Engineer: The target is a DUF1934 domain-containing protein from Oscillospiraceae: MDVMIDMTSVQIVNEDRTVTELVTEGVYRMEGDTVHISYEDSEATGFEGSVTEVEVQGERLASIRRSGTATSNLVIETNKKHYCHYAMPFGEMVIGVYTHAIRNRLTPEGGELFLRYTIDMNGSYLSDNEIRLSVRKA

The starting design is a 67-residue minibinder: MRFRPAKNMDELVEQARENAEEFLRFLREHFPFIVPPDMKPEDLTDEIARDLLMEIALSAFGGRPPR

Structure prediction before any mutation:
């Protein structure tokens, strides 16, 4: 299903709060209890040439994956910490992700998703993050 | 093959600076908007390396575009 996606990102880094809003077209489908959302990144996202895929299962588990010119995989599991690895030519960056909440109001016709999580980089606190997605038919 | 995971931020910064030429080449290929085009390996201080690594993490895992 072709959709419009409105994404608001709030980051808090050392008391500095940044709010970013993105509106883009994407593809939306629900298979059983799993929602799949995908959109092409653009100059506005900073990752032009990549595709971002969001997958959500209930209010327990989600992932945000980017592939193409940029590559990342963020695993979001309520009340749990996951470690994501980013390979660099001299070593790897290890991102710890602790998820406080997944609020899933997505239906076959679209809806809203809210994610709240904290990340650290190689054991050092980095940011508190909130992502809100609003999805509607294009 | 000789790389080991950094145990903390300071070790990651040290690895980046010890491999500054490779780090800058990687940034220009994958994150061209966060590195000045005229920056040289010798310009890479601890503070600058840390800031660049943070920008990678905030962009790729934190949900904000690189600045």
């Amino acid at each position: 299903m072709d959709v419009m996606i409105d994404m608001t990102s709030v980051q808090i880094v050392n008391e500095d709060r940044t709010v970013t809003e993105l509106v883009t077209e994407g593809v939306y489908r629900m298979e059983g209890d799993t929602v799949h959302i995908s959109y092409e990144d653009s100059e506005a996202t900073g990752f032009e040439g990549s595709v971002t895929e969001v997958e959500v299962q209930g209010e327990r588990l989600a992932s945000i994956r980017r592939s193409g010119t940029a590559t990342s995989n963020l695993v979001i599991e309520t009340n749990k910490k996951h470690y994501c690895h980013y390979a660099m030519p001299f070593g790897e960056m290890v991102i710890g992700v602790y998820t406080h909440a997944i609020r899933n109001r997505l239906t076959p016709e679209g809806g809203e998703l809210f994610l709240r999580y904290t990340i650290d980089m190689n054991g050092s606190y980095l940011s508190d993050n909130e992502i809100r997605l609003s999805v509607r038919k294009a | 093959m000789r790389f080991r995971p950094a145990k903390n931020m300071d070790e990651l910064v040290e690895q980046a600076r010890e491999n500054a030429e490779e780090f800058l080449r990687f940034l220009r290929e994958h994150f061209p908007f966060i590195v000045p085009p005229d920056m040289k390996p010798e310009d890479l201080t601890d503070e600058i390396a840390r800031d660049l690594l943070m920008e990678i993490a905030l962009s790729a895992f934190g949900g904000r575009p690189p600045r």

Where do they meet?

Analyst: Mostly along the target's strands and its Pro89–Phe90 loop, which face the binder's three helices and terminal loops. Nothing here was made or tested; all structures and binding outcomes are computed.

Engineer: Would p.Lys7Leu bind more weakly than the starting design, or more strongly?

Analyst: Stronger, the prediction says. In the binder's opening loop, lysine only grazes target Asn122. Leucine lies against target Phe90 and Gly91, plausibly suiting that nonpolar surface, and makes a backbone hydrogen bond with Glu92. This becomes the best design so far.

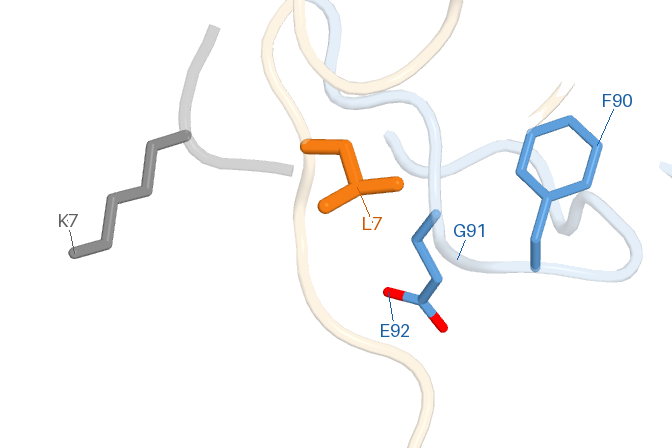
p.Lys7Leu near Phe90, Gly91 and Glu92, with the old side chain superimposed in gray, the new orange and the target blue. These views use one predicted model apiece and draw its polar contacts as dashes; the text follows the consensus of the predictions, so the two can differ.

Engineer: What is expected of p.Glu22Met with p.His30Ser?

Analyst: Likely much impaired, so both are dropped. In helix 2, position 22 touches target Pro89 either way. Serine loses histidine's hydrogen bond to the target's Thr69 backbone, perhaps through shorter reach, though either mutation could be responsible.

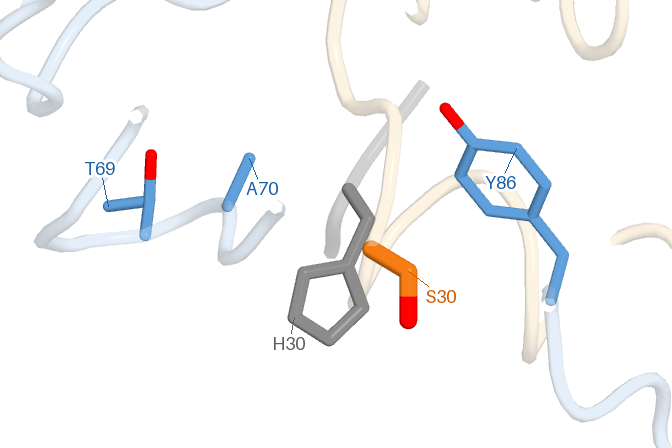
p.His30Ser near target Thr69, Ala70 and Tyr86.

Engineer: Would p.Arg4Asn, p.Gln15Trp and p.Asn19Leu together be preferred?

Analyst: No, the best design so far is predicted to bind far better. Asparagine gives up arginine's hydrogen bond to the target's Met88 backbone. Trp15 in helix 1 and Leu19 just beyond it both meet target Phe90, but the added nonpolar bulk apparently doesn't compensate.

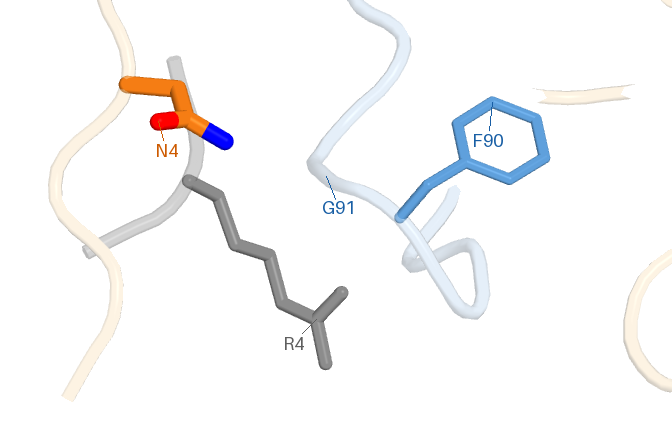
p.Arg4Asn near target Phe90 and Gly91, old binder superimposed.

Engineer: Is p.Leu58Ile with p.Pro66Asn weaker or stronger?

Analyst: Much weaker, most likely. In helix 3, Leu58 touches target Gln11, Val13 and Leu126; isoleucine, branching nearer the backbone, keeps only Gln11, without the backbone hydrogen bond. In the tail, Asn66 loses proline's hold on target Gly46 and Phe47. Either loss could matter.

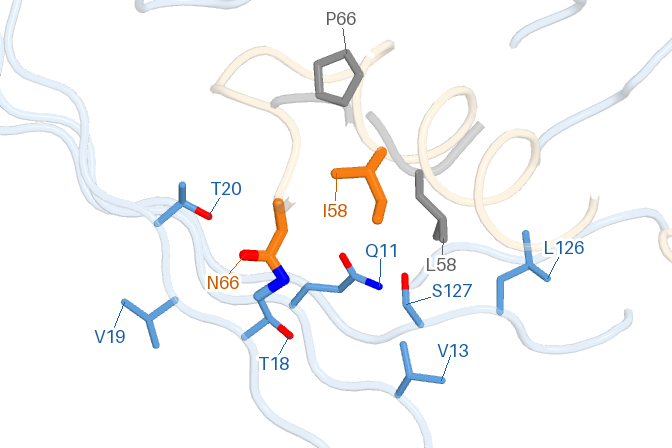
p.Leu58Ile and p.Pro66Asn with target Gln11, Val13, Thr20 and Leu126.

Engineer: What is the outlook for p.Ile56Leu with p.Ala60Val?

Analyst: Likely impaired. Both helix 3 positions still touch target Tyr86, but Leu56 loses target Met88, while Val60 adds a backbone hydrogen bond to target Arg66. Valine's modest helix preference may contribute; the contacts don't settle it.

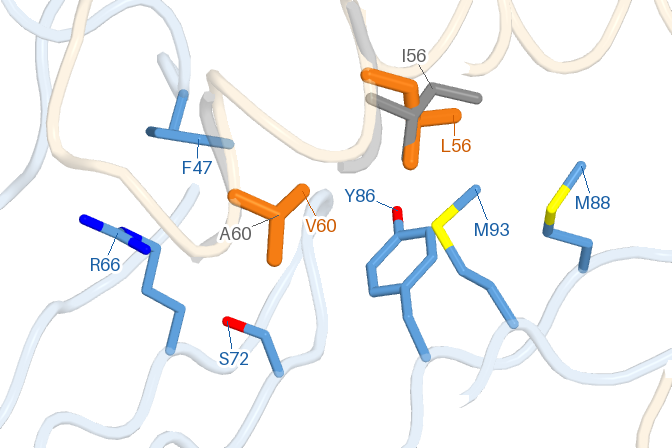
p.Ala60Val and p.Ile56Leu among target Arg66, Tyr86, Met88 and Met93.

Engineer: Would p.Leu12Met with p.Phe33Tyr be favored?

Analyst: No, predicted binding is far worse. Met12 in helix 1 adds target Met88 to its Phe90 and Met93 contacts, and loop residue 33 trades target Glu43 for Gly46 and Phe47. The binder also shifts, pulling its Pro5 and Leu7 off target Gly91, which may outweigh the gains.

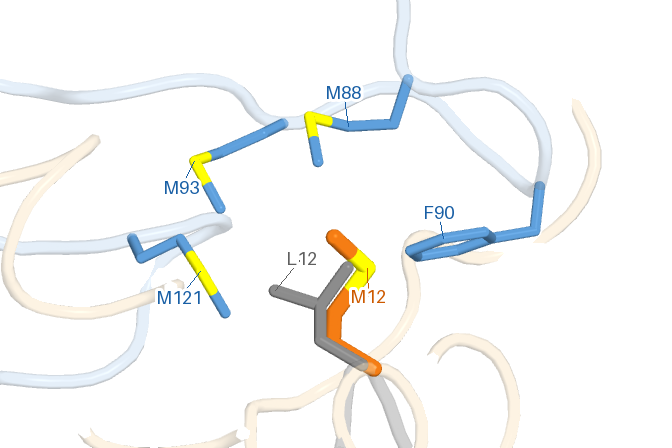
p.Leu12Met among target Met88, Phe90 and Met93, old binder superimposed.

Engineer: Do p.Met9Leu, p.Ala60Met and p.Gly63Phe together weaken binding or strengthen it?

Analyst: They most likely strengthen it, and all are carried forward. Leu9 keeps target Met121, adding Ser124 and a backbone hydrogen bond with Asn122. Met60 reaches target Phe47 as well as Tyr86. Phe63 keeps glycine's backbone bond to target Ser9 and sets a ring against Ile64, Leu74 and Ile131. Burying that hydrophobic patch plausibly helps, though the credit can't be divided.

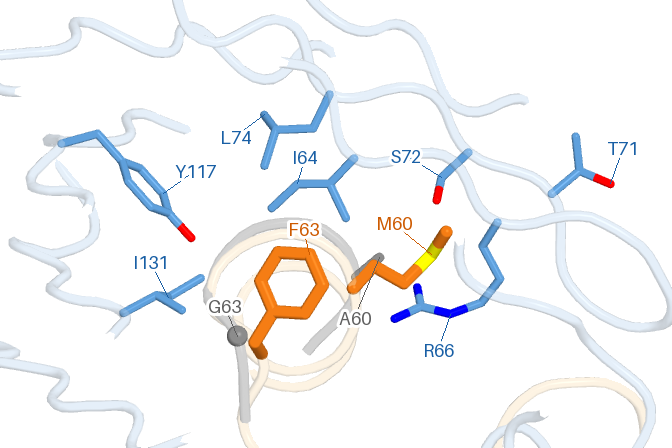
p.Gly63Phe and p.Ala60Met near target Ile64, Arg66, Leu74 and Ile131.

Engineer: What is expected from p.Phe3Tyr with p.Pro65Leu?

Analyst: Likely improved, making this the best design so far. Phe3 has no lasting contact by now, whereas tyrosine rests on target Tyr83 and Val94. Pro65 touches only target Thr20; leucine also reaches Glu21, Leu22 and Thr45. Both ends of the binder seem better seated.

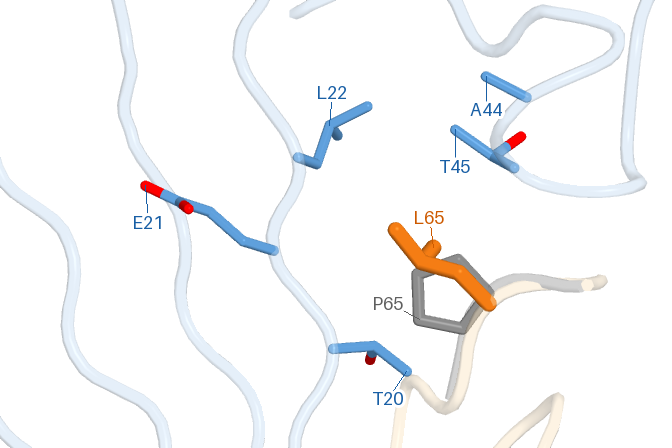
p.Pro65Leu among target Thr20, Glu21, Leu22 and Thr45.

Engineer: Would p.Asn8Ser with p.Ile56Val be preferred?

Analyst: No, neither design is predicted to bind better, so they aren't kept. Position 8 only skims target Asn122 either way. The smaller Val56 loses target Tyr86 but retains Met93.

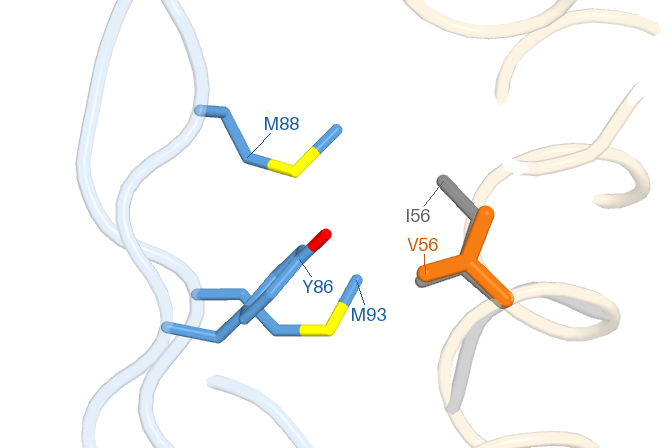
p.Ile56Val beside target Tyr86, Met88 and Met93.

Engineer: Is p.Pro5Val with p.Ser59Tyr weaker or stronger?

Analyst: Probably neither, and both are set aside. Val5 meets target Glu92, where proline only brushes Val94. Position 59 in helix 3 hardly reaches target Phe47, even as tyrosine. Binder Tyr3 gains contacts while Leu7 and Leu12 lose some, perhaps an even trade.

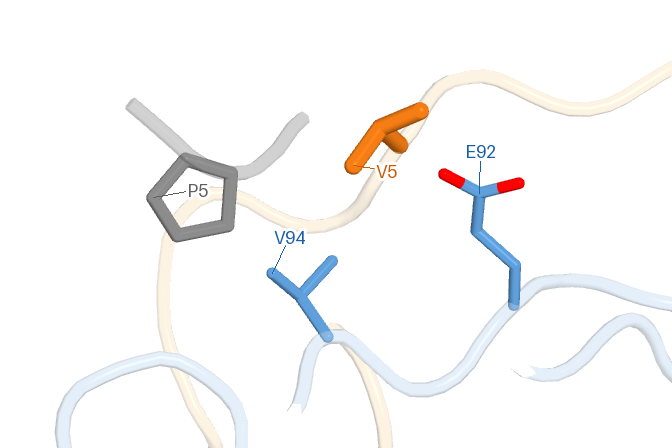
p.Pro5Val near target Glu92 and Val94, old binder superimposed.

Engineer: What is the forecast for p.Met1Arg, p.Pro5Val and p.Met54Glu together?

Analyst: Likely impaired. Neither Arg1 nor Val5 holds the target. Glu54 in helix 3 keeps methionine's contact with target Leu126 and adds Met121, but puts a charge against nonpolar side chains. The cost of shedding its water is a plausible cause.

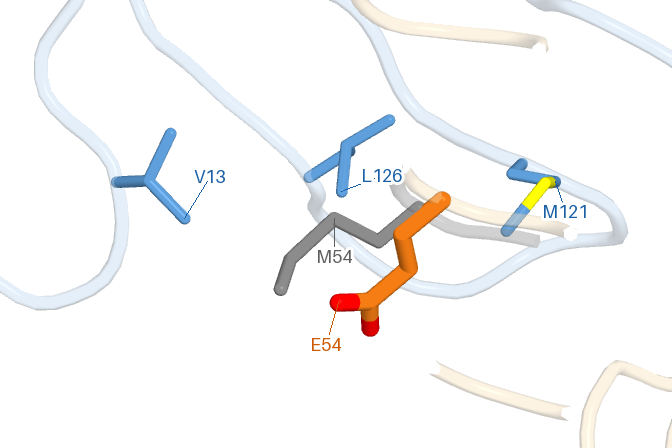
p.Met54Glu near target Val13, Met121 and Leu126.

Engineer: Would p.Leu9Lys with p.Met60Val be the better choice?

Analyst: No, the best design so far is expected to bind better. Lys9 preserves leucine's contacts but brings a charge near target Met121. The shorter Val60 keeps target Phe47 and loses Tyr86. Both mutants carrying Val60 fare worse, though neither isolates it.

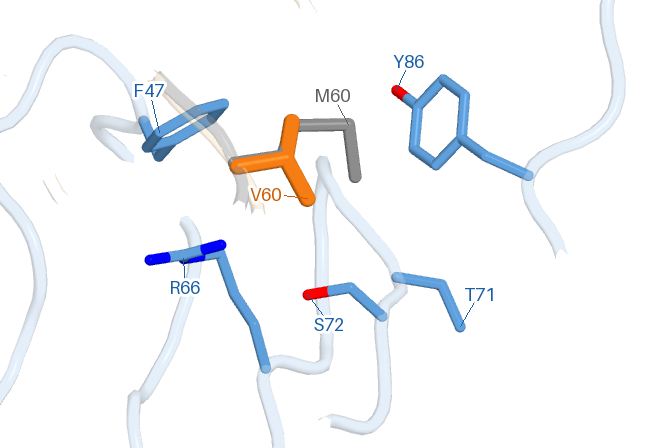
p.Met60Val near target Phe47, Arg66 and Tyr86.

Engineer: Is p.Ile56Val alone weaker or stronger?

Analyst: Roughly equal in the prediction, so isoleucine stays. Valine again keeps target Met93 and loses Tyr86, suggesting that this position's contact with Tyr86 is dispensable.

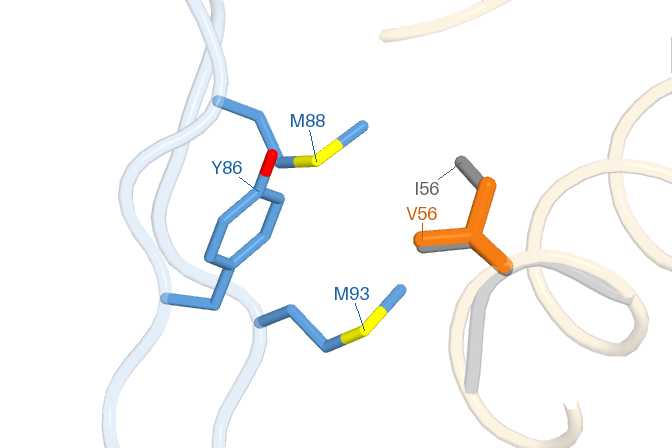
p.Ile56Val with target Tyr86, Met88 and Met93.

Engineer: What outcome is expected for p.Met54Lys, p.Arg64Phe and p.Leu65Arg together?

Analyst: Likely severely impaired. Lys54 puts a charge beside target Met121 and Leu126. Phe64 cannot make arginine's hydrogen bonds to target Gln11 and Thr18, and moves onto the surface around Thr20 and Leu22 that binder Leu65 had covered. Arg65 turns toward target Gly46 and Phe47. The rearranged tail, the charge or both may be responsible.

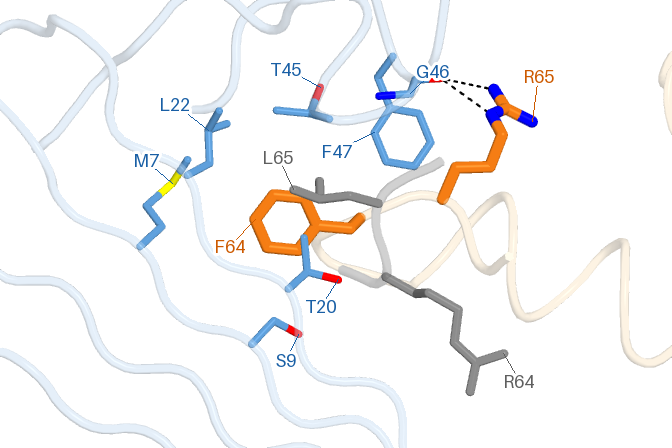
p.Arg64Phe and p.Leu65Arg near target Thr20, Leu22, Thr45 and Phe47.

Engineer: Would p.Leu7Glu be preferred?

Analyst: No, leucine is predicted to bind better. Its contact at this stage is a backbone hydrogen bond to target Asn122, which glutamate loses. Binder Leu12 also leaves target Met88, Phe90 and Gly91. Since leucine outdoes lysine too, a nonpolar residue here may help seat the loop and helix 1.

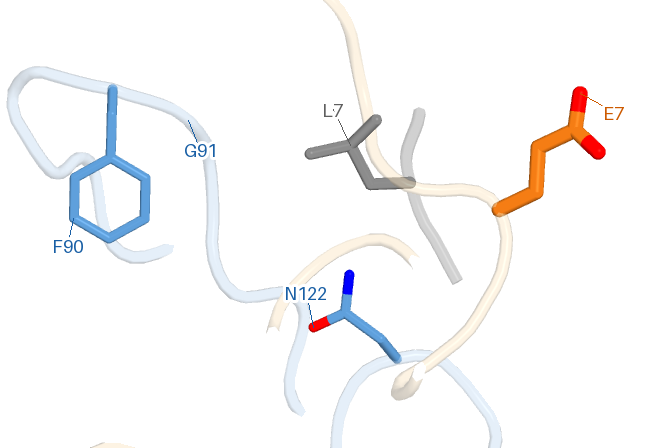
p.Leu7Glu near target Phe90, Gly91 and Asn122.

Engineer: Are p.Pro5Val, p.Asn8Ser and p.Ser59Tyr together weaker or stronger?

Analyst: Probably neither, so they aren't adopted. Val5 has no lasting contact, and Ser8, like asparagine, just grazes target Asn122. Tyr59 does lie against target Phe47 this time, without evident benefit.

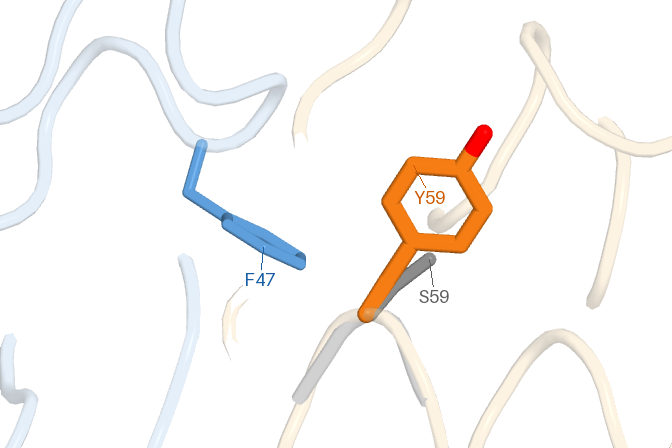
p.Ser59Tyr beside target Phe47.

Engineer: Which design is best overall?

Analyst: The one carrying p.Phe3Tyr, p.Lys7Leu, p.Met9Leu, p.Ala60Met, p.Gly63Phe and p.Pro65Leu. It is predicted to bind far better than the start, with a confidently modelled interface: MRYRPALNLDELVEQARENAEEFLRFLREHFPFIVPPDMKPEDLTDEIARDLLMEIALSMFGFRLPR

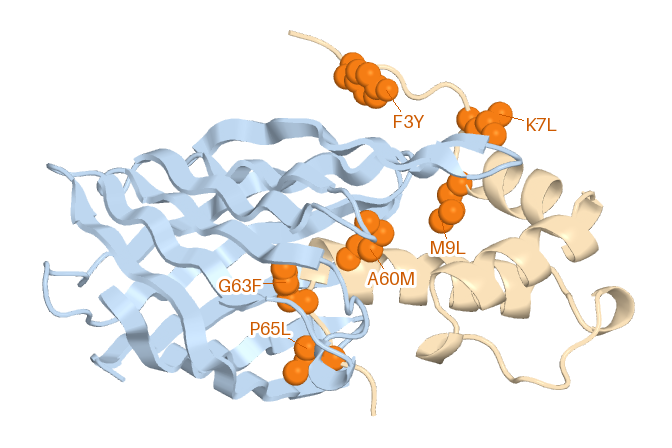
The final complex, target pale blue and binder pale orange, with side chains that differ from the start as orange spheres.

Engineer: So what does this target want from a binder?

Analyst: The predictions favor broad nonpolar coverage. Binder Leu12, Phe23, Phe26 and Leu53 surround the target's Met88–Met93 stretch, with Leu9 on target Met121. Binder Leu58 covers target Val13 and Leu126, Met60 spans Phe47 and Tyr86, and Phe61 meets Cys84 and Ile95. Binder Phe63 covers the patch at target Ile64, Leu74 and Ile131, while Tyr3, Leu65 and Pro66 hold the edges. Polar anchors come from binder Arg64 and the backbone at 61 to 63.

Leucine is favored at binder position 7 over either charge tried. Position 56 accepts valine, and 5, 8 and 59 tolerate the changes tried. The predictions also argue against charges at 9 and 54, isoleucine at 58, valine at 60 and replacing Arg64, Leu65 or Pro66, though that evidence comes only from combined mutations.